Mutations in a nanobody against a peptidase propeptide domain-containing protein

The target was a peptidase propeptide domain-containing protein from Pseudomonadota, possibly a single domain of it: MIDNDTALEIARKRAEENGWPFGEPVWIEYRPGWLGRSGRFEIETSAGMLGSKSLFEIDAATGQILSAAYIPR

The starting nanobody (VHH) was: EVQLLESGGGLVQPGGSLRLSCAASGRTSGILFQAWFRQAPGKERELVSEINRRGYIQYADSVKGRFTISRDNSKNTLYLQMNSLKPEDTAVYYCNAVKFRPGGAGEYWGQGTLVTVSS

Predicted complex (target, then binder):
């Protein structure tokens, strides 16, 4: 399973590819899996403006990005 | 599917207080952050305050020190305590929530509750 630093690196790379800000503060939380599902990392970063976020959900076993979004507020 | 219902709006004199509530129902697990927005006539909707799942709170500069966002997870309810109200706070106030959806994220909005601050 990947660690926090690997998940953050995957998310940062996707943000760079999409042209999304990846700013501080950065929040990362591991959510354990249930009934045959692997866990996942949920990442929230500041995108500069009040309430703006770059968001990522990453499969903890594979590093696959399950969800990615920019919320401009 | 998340449904949000605001309440607590009304008419109040300058300097008065109101407490808004937003009851969430439906598939509320996995909400990442919740917020209050407002829209005054002829203006764009603006963020008033937000709170994330860890309890980190932000406020628009125009309401800092007067408004307080809070949350009661046992009731799935978000609150906005509004003190020292001014005529410029007159607006429809909207509750907002965001959660992951496959591939991205979804935003959910209430229908709004009107706050009028006038003598």
């Amino acid at each position: 399973m990947i660690d926090n630093d690997t998940a953050l690196e995957i998310a940062r790379k996707r943000a760079e590819e999409n042209g999304w800000p990846f700013g501080e503060p950065v929040w990362i939380e591991y959510r354990p899996g249930w009934l045959g599902r692997s866990g996942r990392f949920e990442i929230e970063t500041s995108a500069g403006m009040l309430g703006s976020k770059s968001l990522f959900e990453i499969d903890a076993a594979t590093g696959q990005i399950l969800s990615a979004a920019y919320i401009p507020r | 599917e998340v449904q949000l219902l605001e309440s607590g709006g009304g008419l109040v004199q300058p300097g008065g207080s109101l407490r808004l509530s937003c009851a969430a129902s439906g598939r509320t697990s996995g909400i990442l952050f919740q917020a209050w927005f407002r829209q005054a006539p002829g203006k764009e909707r603006e963020l008033v305050s937000e709170i994330n799942r860890r309890g980190y709170i932000q406020y628009a500069d125009s309401v800092k020190g007067r408004f307080t966002i809070s949350r009661d997870n046992s009731k799935n309810t978000l609150y906005l305590q509004m003190n020292s109200l001014k005529p410029e706070d007159t607006a429809v106030y909207y509750c907002n929530a965001v959660k992951f959806r496959p591939g991205g994220a979804g935003e959910y909005w209430g229908q709004g509750t009107l706050v009028t601050v006038s003598s």

The site lay mostly on the target's strands. It comprised an acidic patch (Glu29, Glu42, Glu44) near Trp27, a surface formed by Lys53, Leu55 and Ile71, and accessible backbone at Leu66 to Ala68, with Leu50, Gly51 and Arg73 contributed by loops. Numbering runs sequentially along each chain and follows no antibody scheme. All structures and outcomes here were computed, and none was measured at the bench. Each mutant was made from the current lead, initially the starting nanobody, and compared with it; only mutants that improved on it were carried forward.

The mutant p.Leu32His, p.Tyr56Met, p.Gly103Pro was a far poorer predicted binder. Gly103 in CDR3 had made backbone hydrogen bonds with target Leu66 and Ala68, whereas proline, which has no amide hydrogen, held no stable contact. Met56 in CDR2 left target Trp27 for Ala47, and His32 in CDR1 rested on target Leu55. The lost backbone pairing was a plausible cause, though it was not isolated.

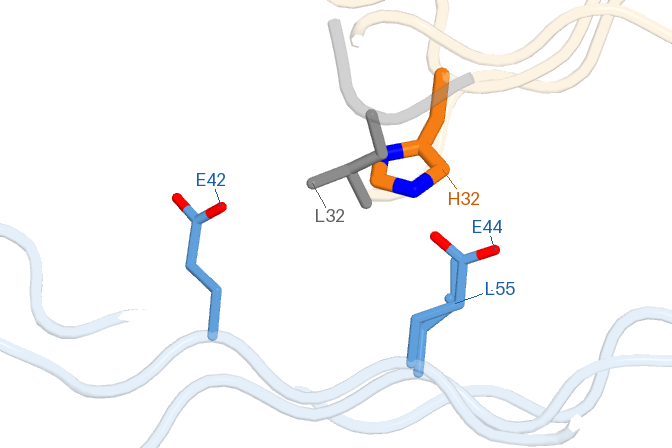
The p.Leu32His site by target Glu42, Glu44 and Leu55, with the old side chain gray, the new one orange and target residues blue. Each close-up shows one of several predicted models, with close polar atoms joined by dashes; the description keeps to bonds found in a majority of the models.

Combining p.Glu50Tyr, p.Tyr59Arg and p.Pro102Asn gave a better predicted binder, which became the current lead. In CDR2, Glu50 had formed salt bridges with target Lys53 and Arg73. Tyr50 instead lay against Lys53 and hydrogen-bonded to it and to target Glu44, an acid that may favor a neutral neighbor over another carboxylate. Binder positions 59 and 102 made little contact before or after, but their contributions could not be separated out.

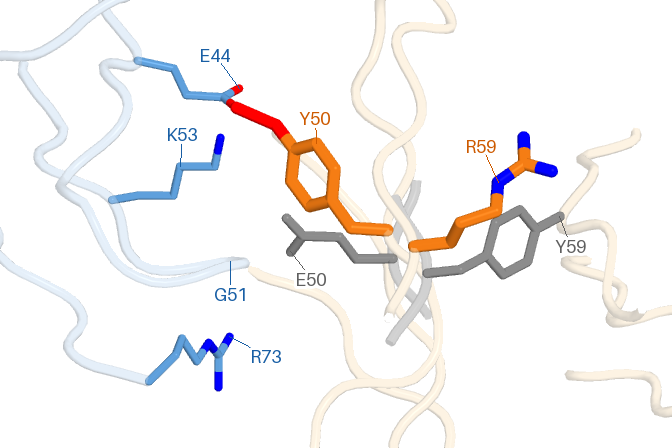
The mutations p.Glu50Tyr and p.Tyr59Arg, with target Glu44, Gly51, Lys53 and Arg73.

With p.Arg53Asn, p.Asn96Asp and p.Gly103Arg, the nanobody was expected to be a weaker binder. Replacing Arg53 in CDR2 removed salt bridges to target Glu29 and Glu42. In CDR3, Asp96 turned a hydrogen bond with target Arg73 into a salt bridge, and Arg103 kept the backbone bond to target Ala68. The loss at the acidic patch may have outweighed the new charge pair.

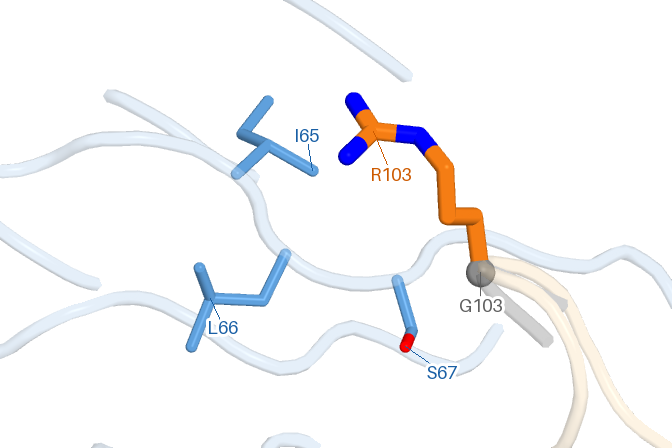
The p.Gly103Arg site beside target Ile65, Leu66 and Ser67.

The mutant p.Tyr50Lys, p.Arg54Gln, p.Gln58Tyr was expected to be a stronger binder and became the current lead. Lys50 exchanged the tyrosine's contacts for hydrogen bonds to the backbone of target Gly51 and Arg73, a natural role for an amino group on a long tether. Where Gln58 had rested only on target Leu50, the broader Tyr58 covered Met49 to Gly51 and bonded to the Met49 backbone. Gln54 settled on target Trp27, which the arginine had only grazed. Any of these CDR2 changes could have helped.

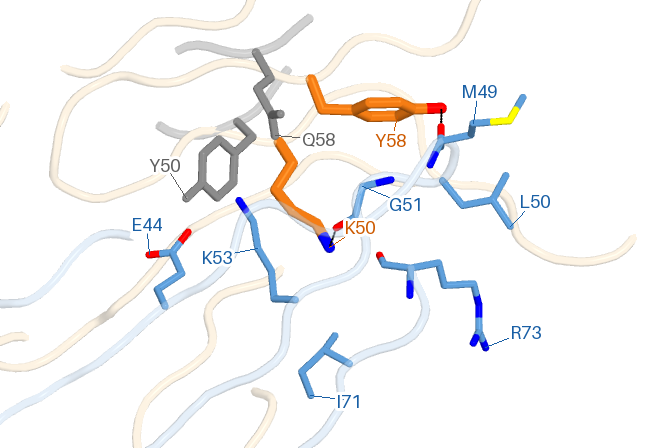
The mutations p.Gln58Tyr and p.Tyr50Lys, with target Met49, Leu50, Gly51 and Arg73 among the residues drawn.

Together, p.Lys50Thr, p.Tyr56Thr and p.Glu107Ile made a much poorer predicted binder. Thr50 lost both bonds to the target backbone, presumably for lack of reach. Tyr56 had spanned target Pro25, Trp27 and Ser46, of which threonine kept only Trp27. Ile107 in CDR3 lay against target Ile71, as the glutamate had.

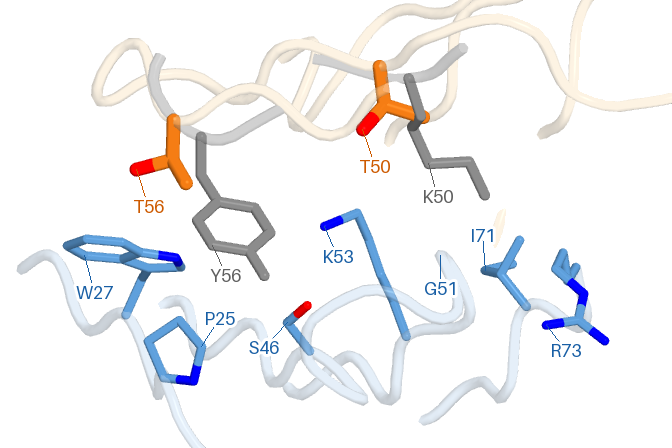
The mutations p.Tyr56Thr and p.Lys50Thr, near target Pro25, Trp27, Ser46, Gly51 and Arg73.

On its own, p.Asn52Ser gave a far poorer predicted binder. Asn52 in CDR2 had sat against target Trp27 and Glu44 and hydrogen-bonded to the latter. The mutant could not be placed reliably on the target, so it is only an inference that serine was too short to keep that bond.

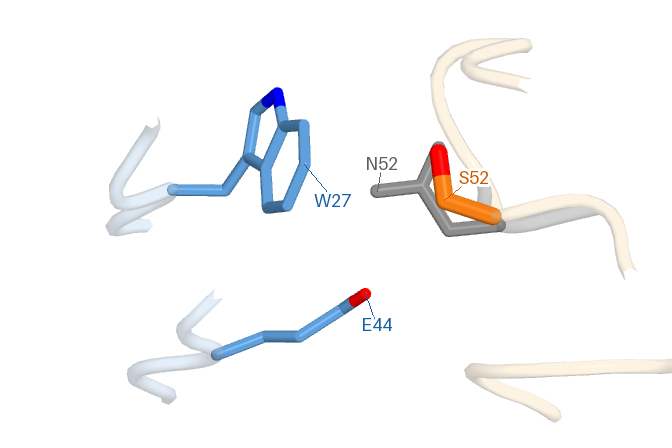
The p.Asn52Ser mutant laid onto the current lead's pose, with target Trp27 and Glu44.

The nanobody with p.Lys50His, p.Tyr58Val and p.Phe100Ser was expected to be a much weaker binder. The model found no convincing complex. Phe100 in CDR3 had lain across target Glu42, Leu55, Phe56, Glu57 and Ser67, a surface serine could hardly cover, but two CDR2 residues holding the target's Gly51 loop changed at the same time.

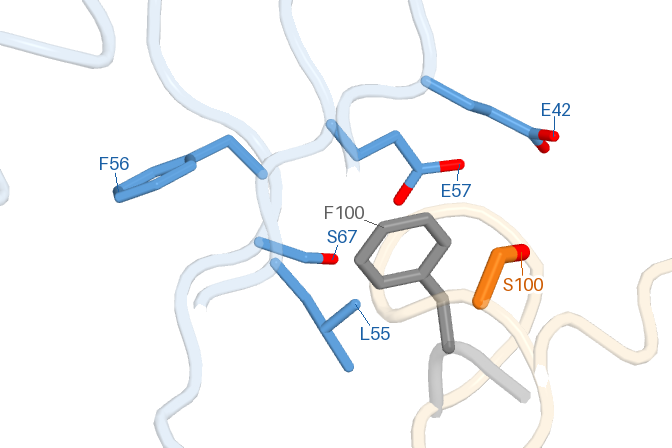
The p.Phe100Ser change superimposed on the current lead's pose, with target Glu42, Leu55, Phe56, Glu57 and Ser67.

The mutant p.Phe33Tyr, p.Arg53Tyr, p.Phe100Leu was a far poorer predicted binder. Its binding mode was unresolved. It added a hydroxyl where Phe33 in CDR1 had met target Lys53, Leu55 and Ile71, removed a positive charge facing the acidic patch, and gave up the flat ring at binder position 100. Any of these could have hurt.

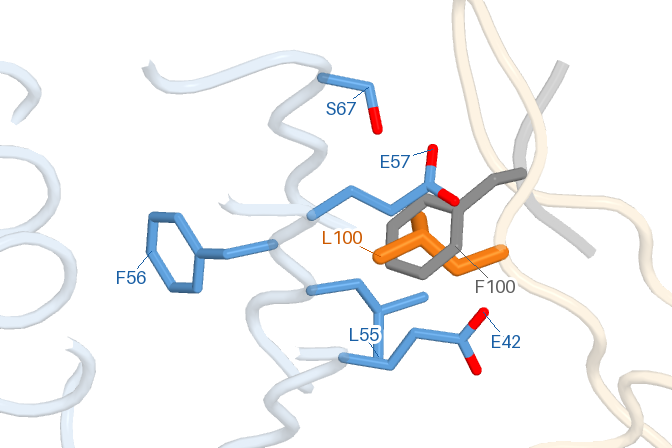
The p.Phe100Leu site among target Glu42, Leu55, Phe56, Glu57 and Ser67.

The single mutant p.Gly103Ser was expected to be a much weaker binder. Glycine had paired with the backbone of target Ala68, and with serine no reliable complex emerged. Glycine's conformational freedom may have suited the loop, but arginine had kept that bond in an earlier background, so simple lack of room did not explain the result.

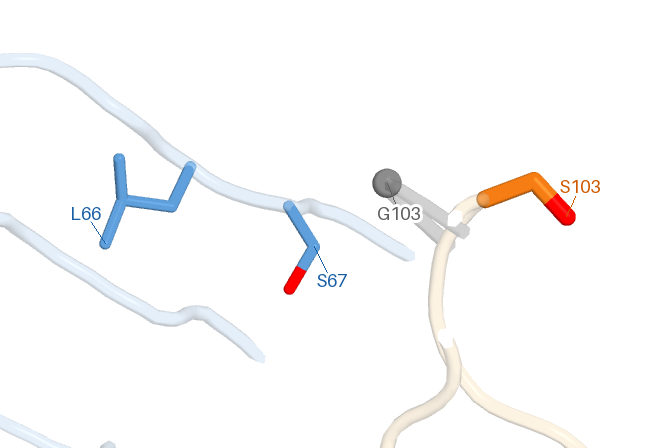
The p.Gly103Ser site next to target Leu66 and Ser67.

Introducing p.Tyr58Arg produced a far poorer predicted binder. Arginine still touched target Leu50 but lost Gly51 and Met49, including the hydrogen bond, and binder Tyr56 came away from target Pro25. A flexible, charged chain apparently covered this loop less well than a ring.

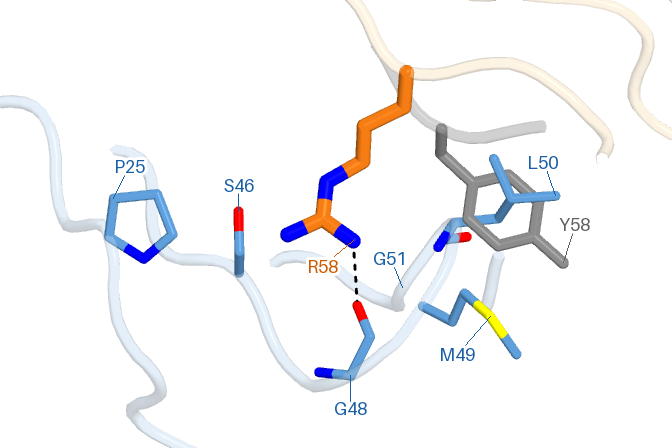
The p.Tyr58Arg site with target Pro25, Ser46 and Gly48 to Gly51.

With p.Phe33Arg, p.Asn52Asp and p.Gly103Phe, a much weaker binder was expected. No trustworthy structure was obtained. Judging from the current lead, Arg33 would have faced target Lys53 and Asp52 target Glu44, both like-charge pairs, while Phe103 added bulk where the backbones met.

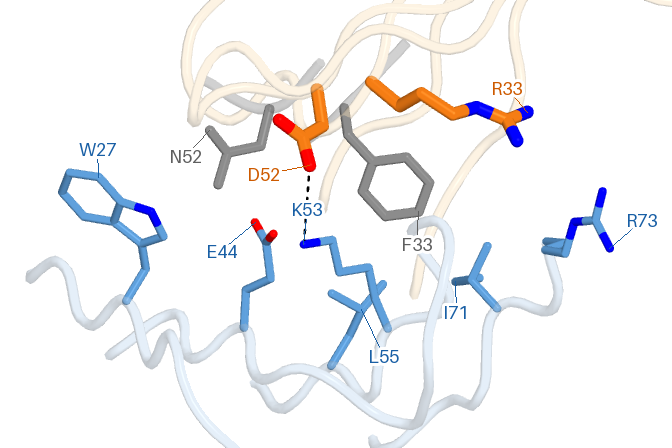
The mutations p.Phe33Arg and p.Asn52Asp, with target Trp27, Glu44, Lys53, Leu55, Ile71 and Arg73.

The mutant p.Lys50Arg, p.Tyr58Arg, p.Val98Ala was a much poorer predicted binder. Arg50 preserved the lysine's backbone bonds, but Arg58 again lost target Met49. Ala98 in CDR3 gave up a marginal contact with target Leu55, which binder Phe33 also left. Since p.Tyr58Arg had been very costly alone, this said little against arginine at position 50.

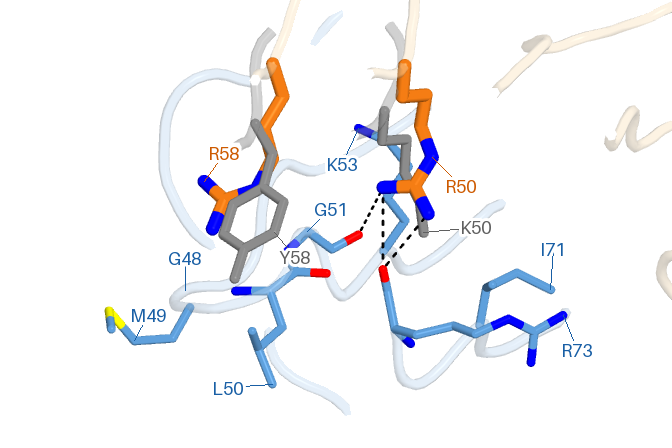
The mutations p.Lys50Arg and p.Tyr58Arg, near target Gly48 to Gly51, Lys53 and Arg73.

Combining p.Phe33Tyr, p.Arg53Ser and p.Val98Ser gave a far poorer predicted binder. The model could not settle on a complex. Ser53 could not have replaced the salt bridges to target Glu29 and Glu42. As before, Tyr33 came together with the loss of Arg53, leaving its own effect unknown.

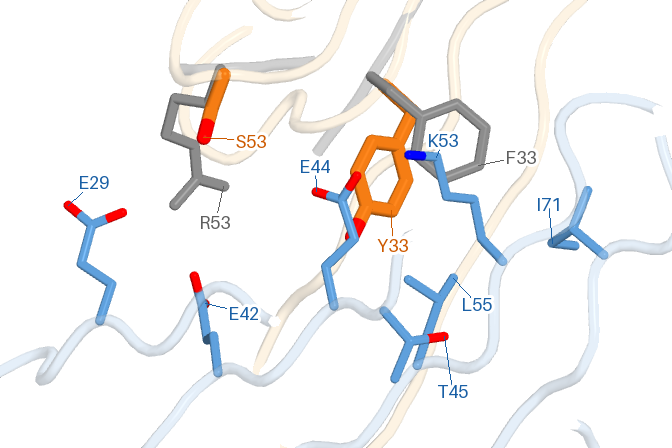
The mutations p.Phe33Tyr and p.Arg53Ser laid onto the current lead's pose, near target Glu29, Glu42, Lys53, Leu55 and Ile71.

The nanobody carrying p.Tyr56Asn, p.Gly103Met and p.Ala105Val was expected to be a much weaker binder. Its placement was uncertain. It lacked the ring that had covered target Pro25 and Trp27, and had larger side chains at two CDR3 positions, including 105, where alanine had only brushed target Leu55, Ala69 and Ile71.

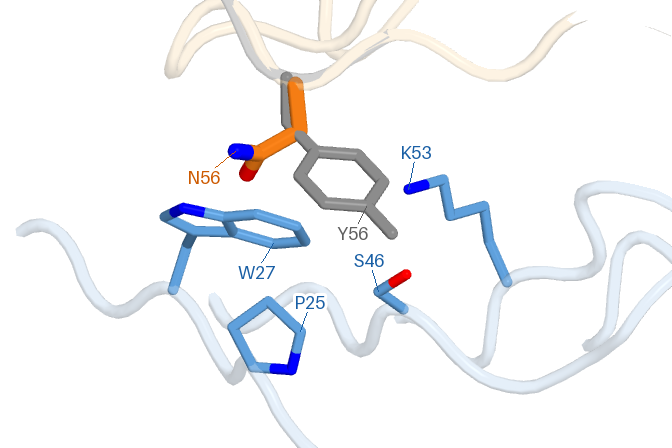
The p.Tyr56Asn change superimposed on the current lead's pose, with target Pro25, Trp27, Ser46 and Lys53.

The mutant p.Asn52Lys, p.Phe100Ile, p.Ala105Phe was expected to be a far weaker binder. No dependable complex was found. The mutations replaced the amide bonded to target Glu44, removed the ring lying over target Leu55 and Phe56, and added bulk at binder position 105, so no single cause could be assigned.

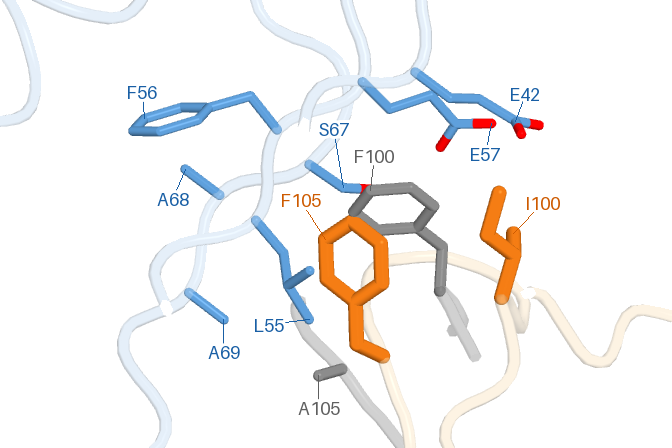
The mutations p.Phe100Ile and p.Ala105Phe, with target Glu42, Leu55 to Glu57 and Ser67 to Ala69.

Taken alone, p.Tyr56Asn made a far poorer predicted binder. Asparagine kept none of the tyrosine's contacts with target Pro25, Trp27 and Ser46. Binder Lys50 also lost its bond to target Arg73, and binder Tyr58 lost target Met49, suggesting that Tyr56 helped seat the rest of CDR2.

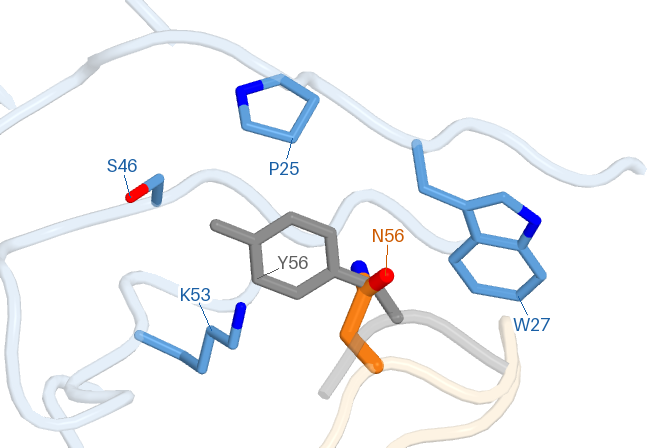
The p.Tyr56Asn site with target Pro25, Trp27, Ser46 and Lys53.

The single mutant p.Gln34Met was a better predicted binder and became the current lead. Neither side chain at this CDR1 position held a contact with the target. Binder Val98 gained target Ile71, while binder Tyr58 lost target Met49. These contacts did not explain the improvement, which may have arisen within the nanobody.

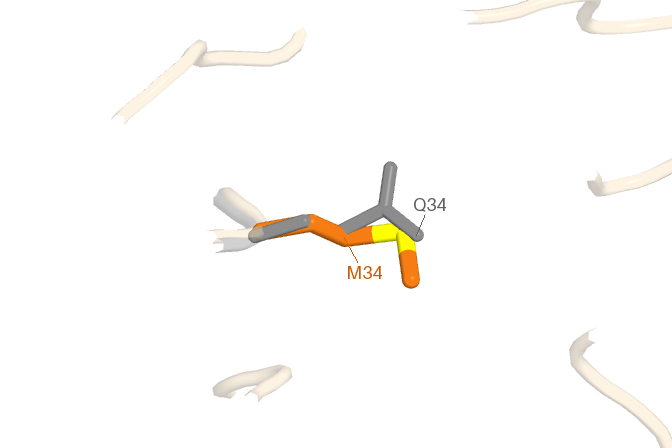
The p.Gln34Met site, with no target residue near enough to draw.

With p.Asn52Asp, the nanobody was expected to be a far weaker binder. No reliable complex was predicted. Aspartate has nearly the shape of asparagine but would offer target Glu44 a negative charge in place of a hydrogen-bond donor. Along with the serine result, this suggested that both reach and donor chemistry mattered.

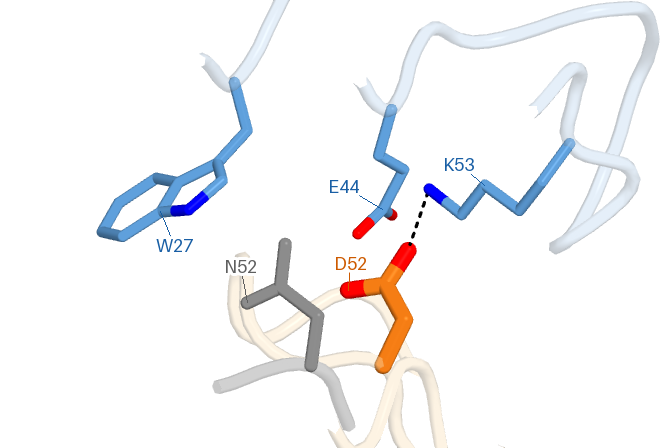
The p.Asn52Asp site with target Trp27, Glu44 and Lys53.

The best design carried p.Gln34Met, p.Glu50Lys, p.Arg54Gln, p.Gln58Tyr, p.Tyr59Arg and p.Pro102Asn. It was a far better predicted binder than the start and had a confidently modelled interface. Its sequence was: EVQLLESGGGLVQPGGSLRLSCAASGRTSGILFMAWFRQAPGKERELVSKINRQGYIYRADSVKGRFTISRDNSKNTLYLQMNSLKPEDTAVYYCNAVKFRNGGAGEYWGQGTLVTVSS

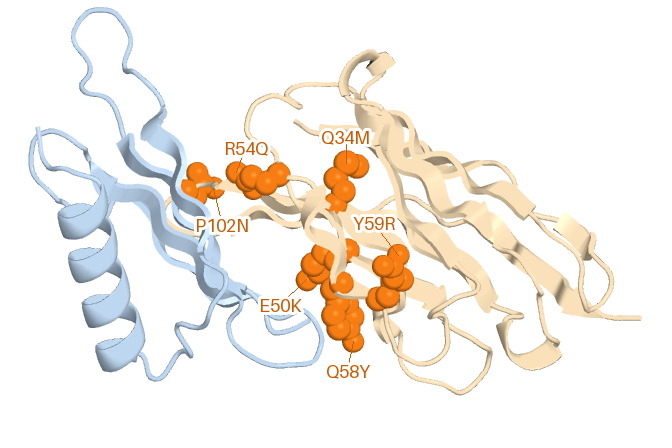
The whole final complex, with the target pale blue, the binder pale orange and side chains that differ from the start as orange spheres.

Against this target, the predictions most clearly favored Asn52 as a neutral donor to target Glu44, Tyr56 as a ring over target Pro25 and Trp27, Tyr58 as a ring over target Leu50 and Gly51, and Gly103 paired with the backbone of target Ala68. Single mutants supported each of these, as well as Met34 away from the contact surface. Less direct evidence favored a long donor such as Lys50 for the backbone of target Gly51 and Arg73, a positive Arg53 for target Glu29 and Glu42, and the aromatic Phe33 and Phe100 around target Leu55. The predictions argued against shortening or acidifying binder position 52, trading the rings at 56 and 58 for small polar or flexible charged side chains, and replacing Gly103.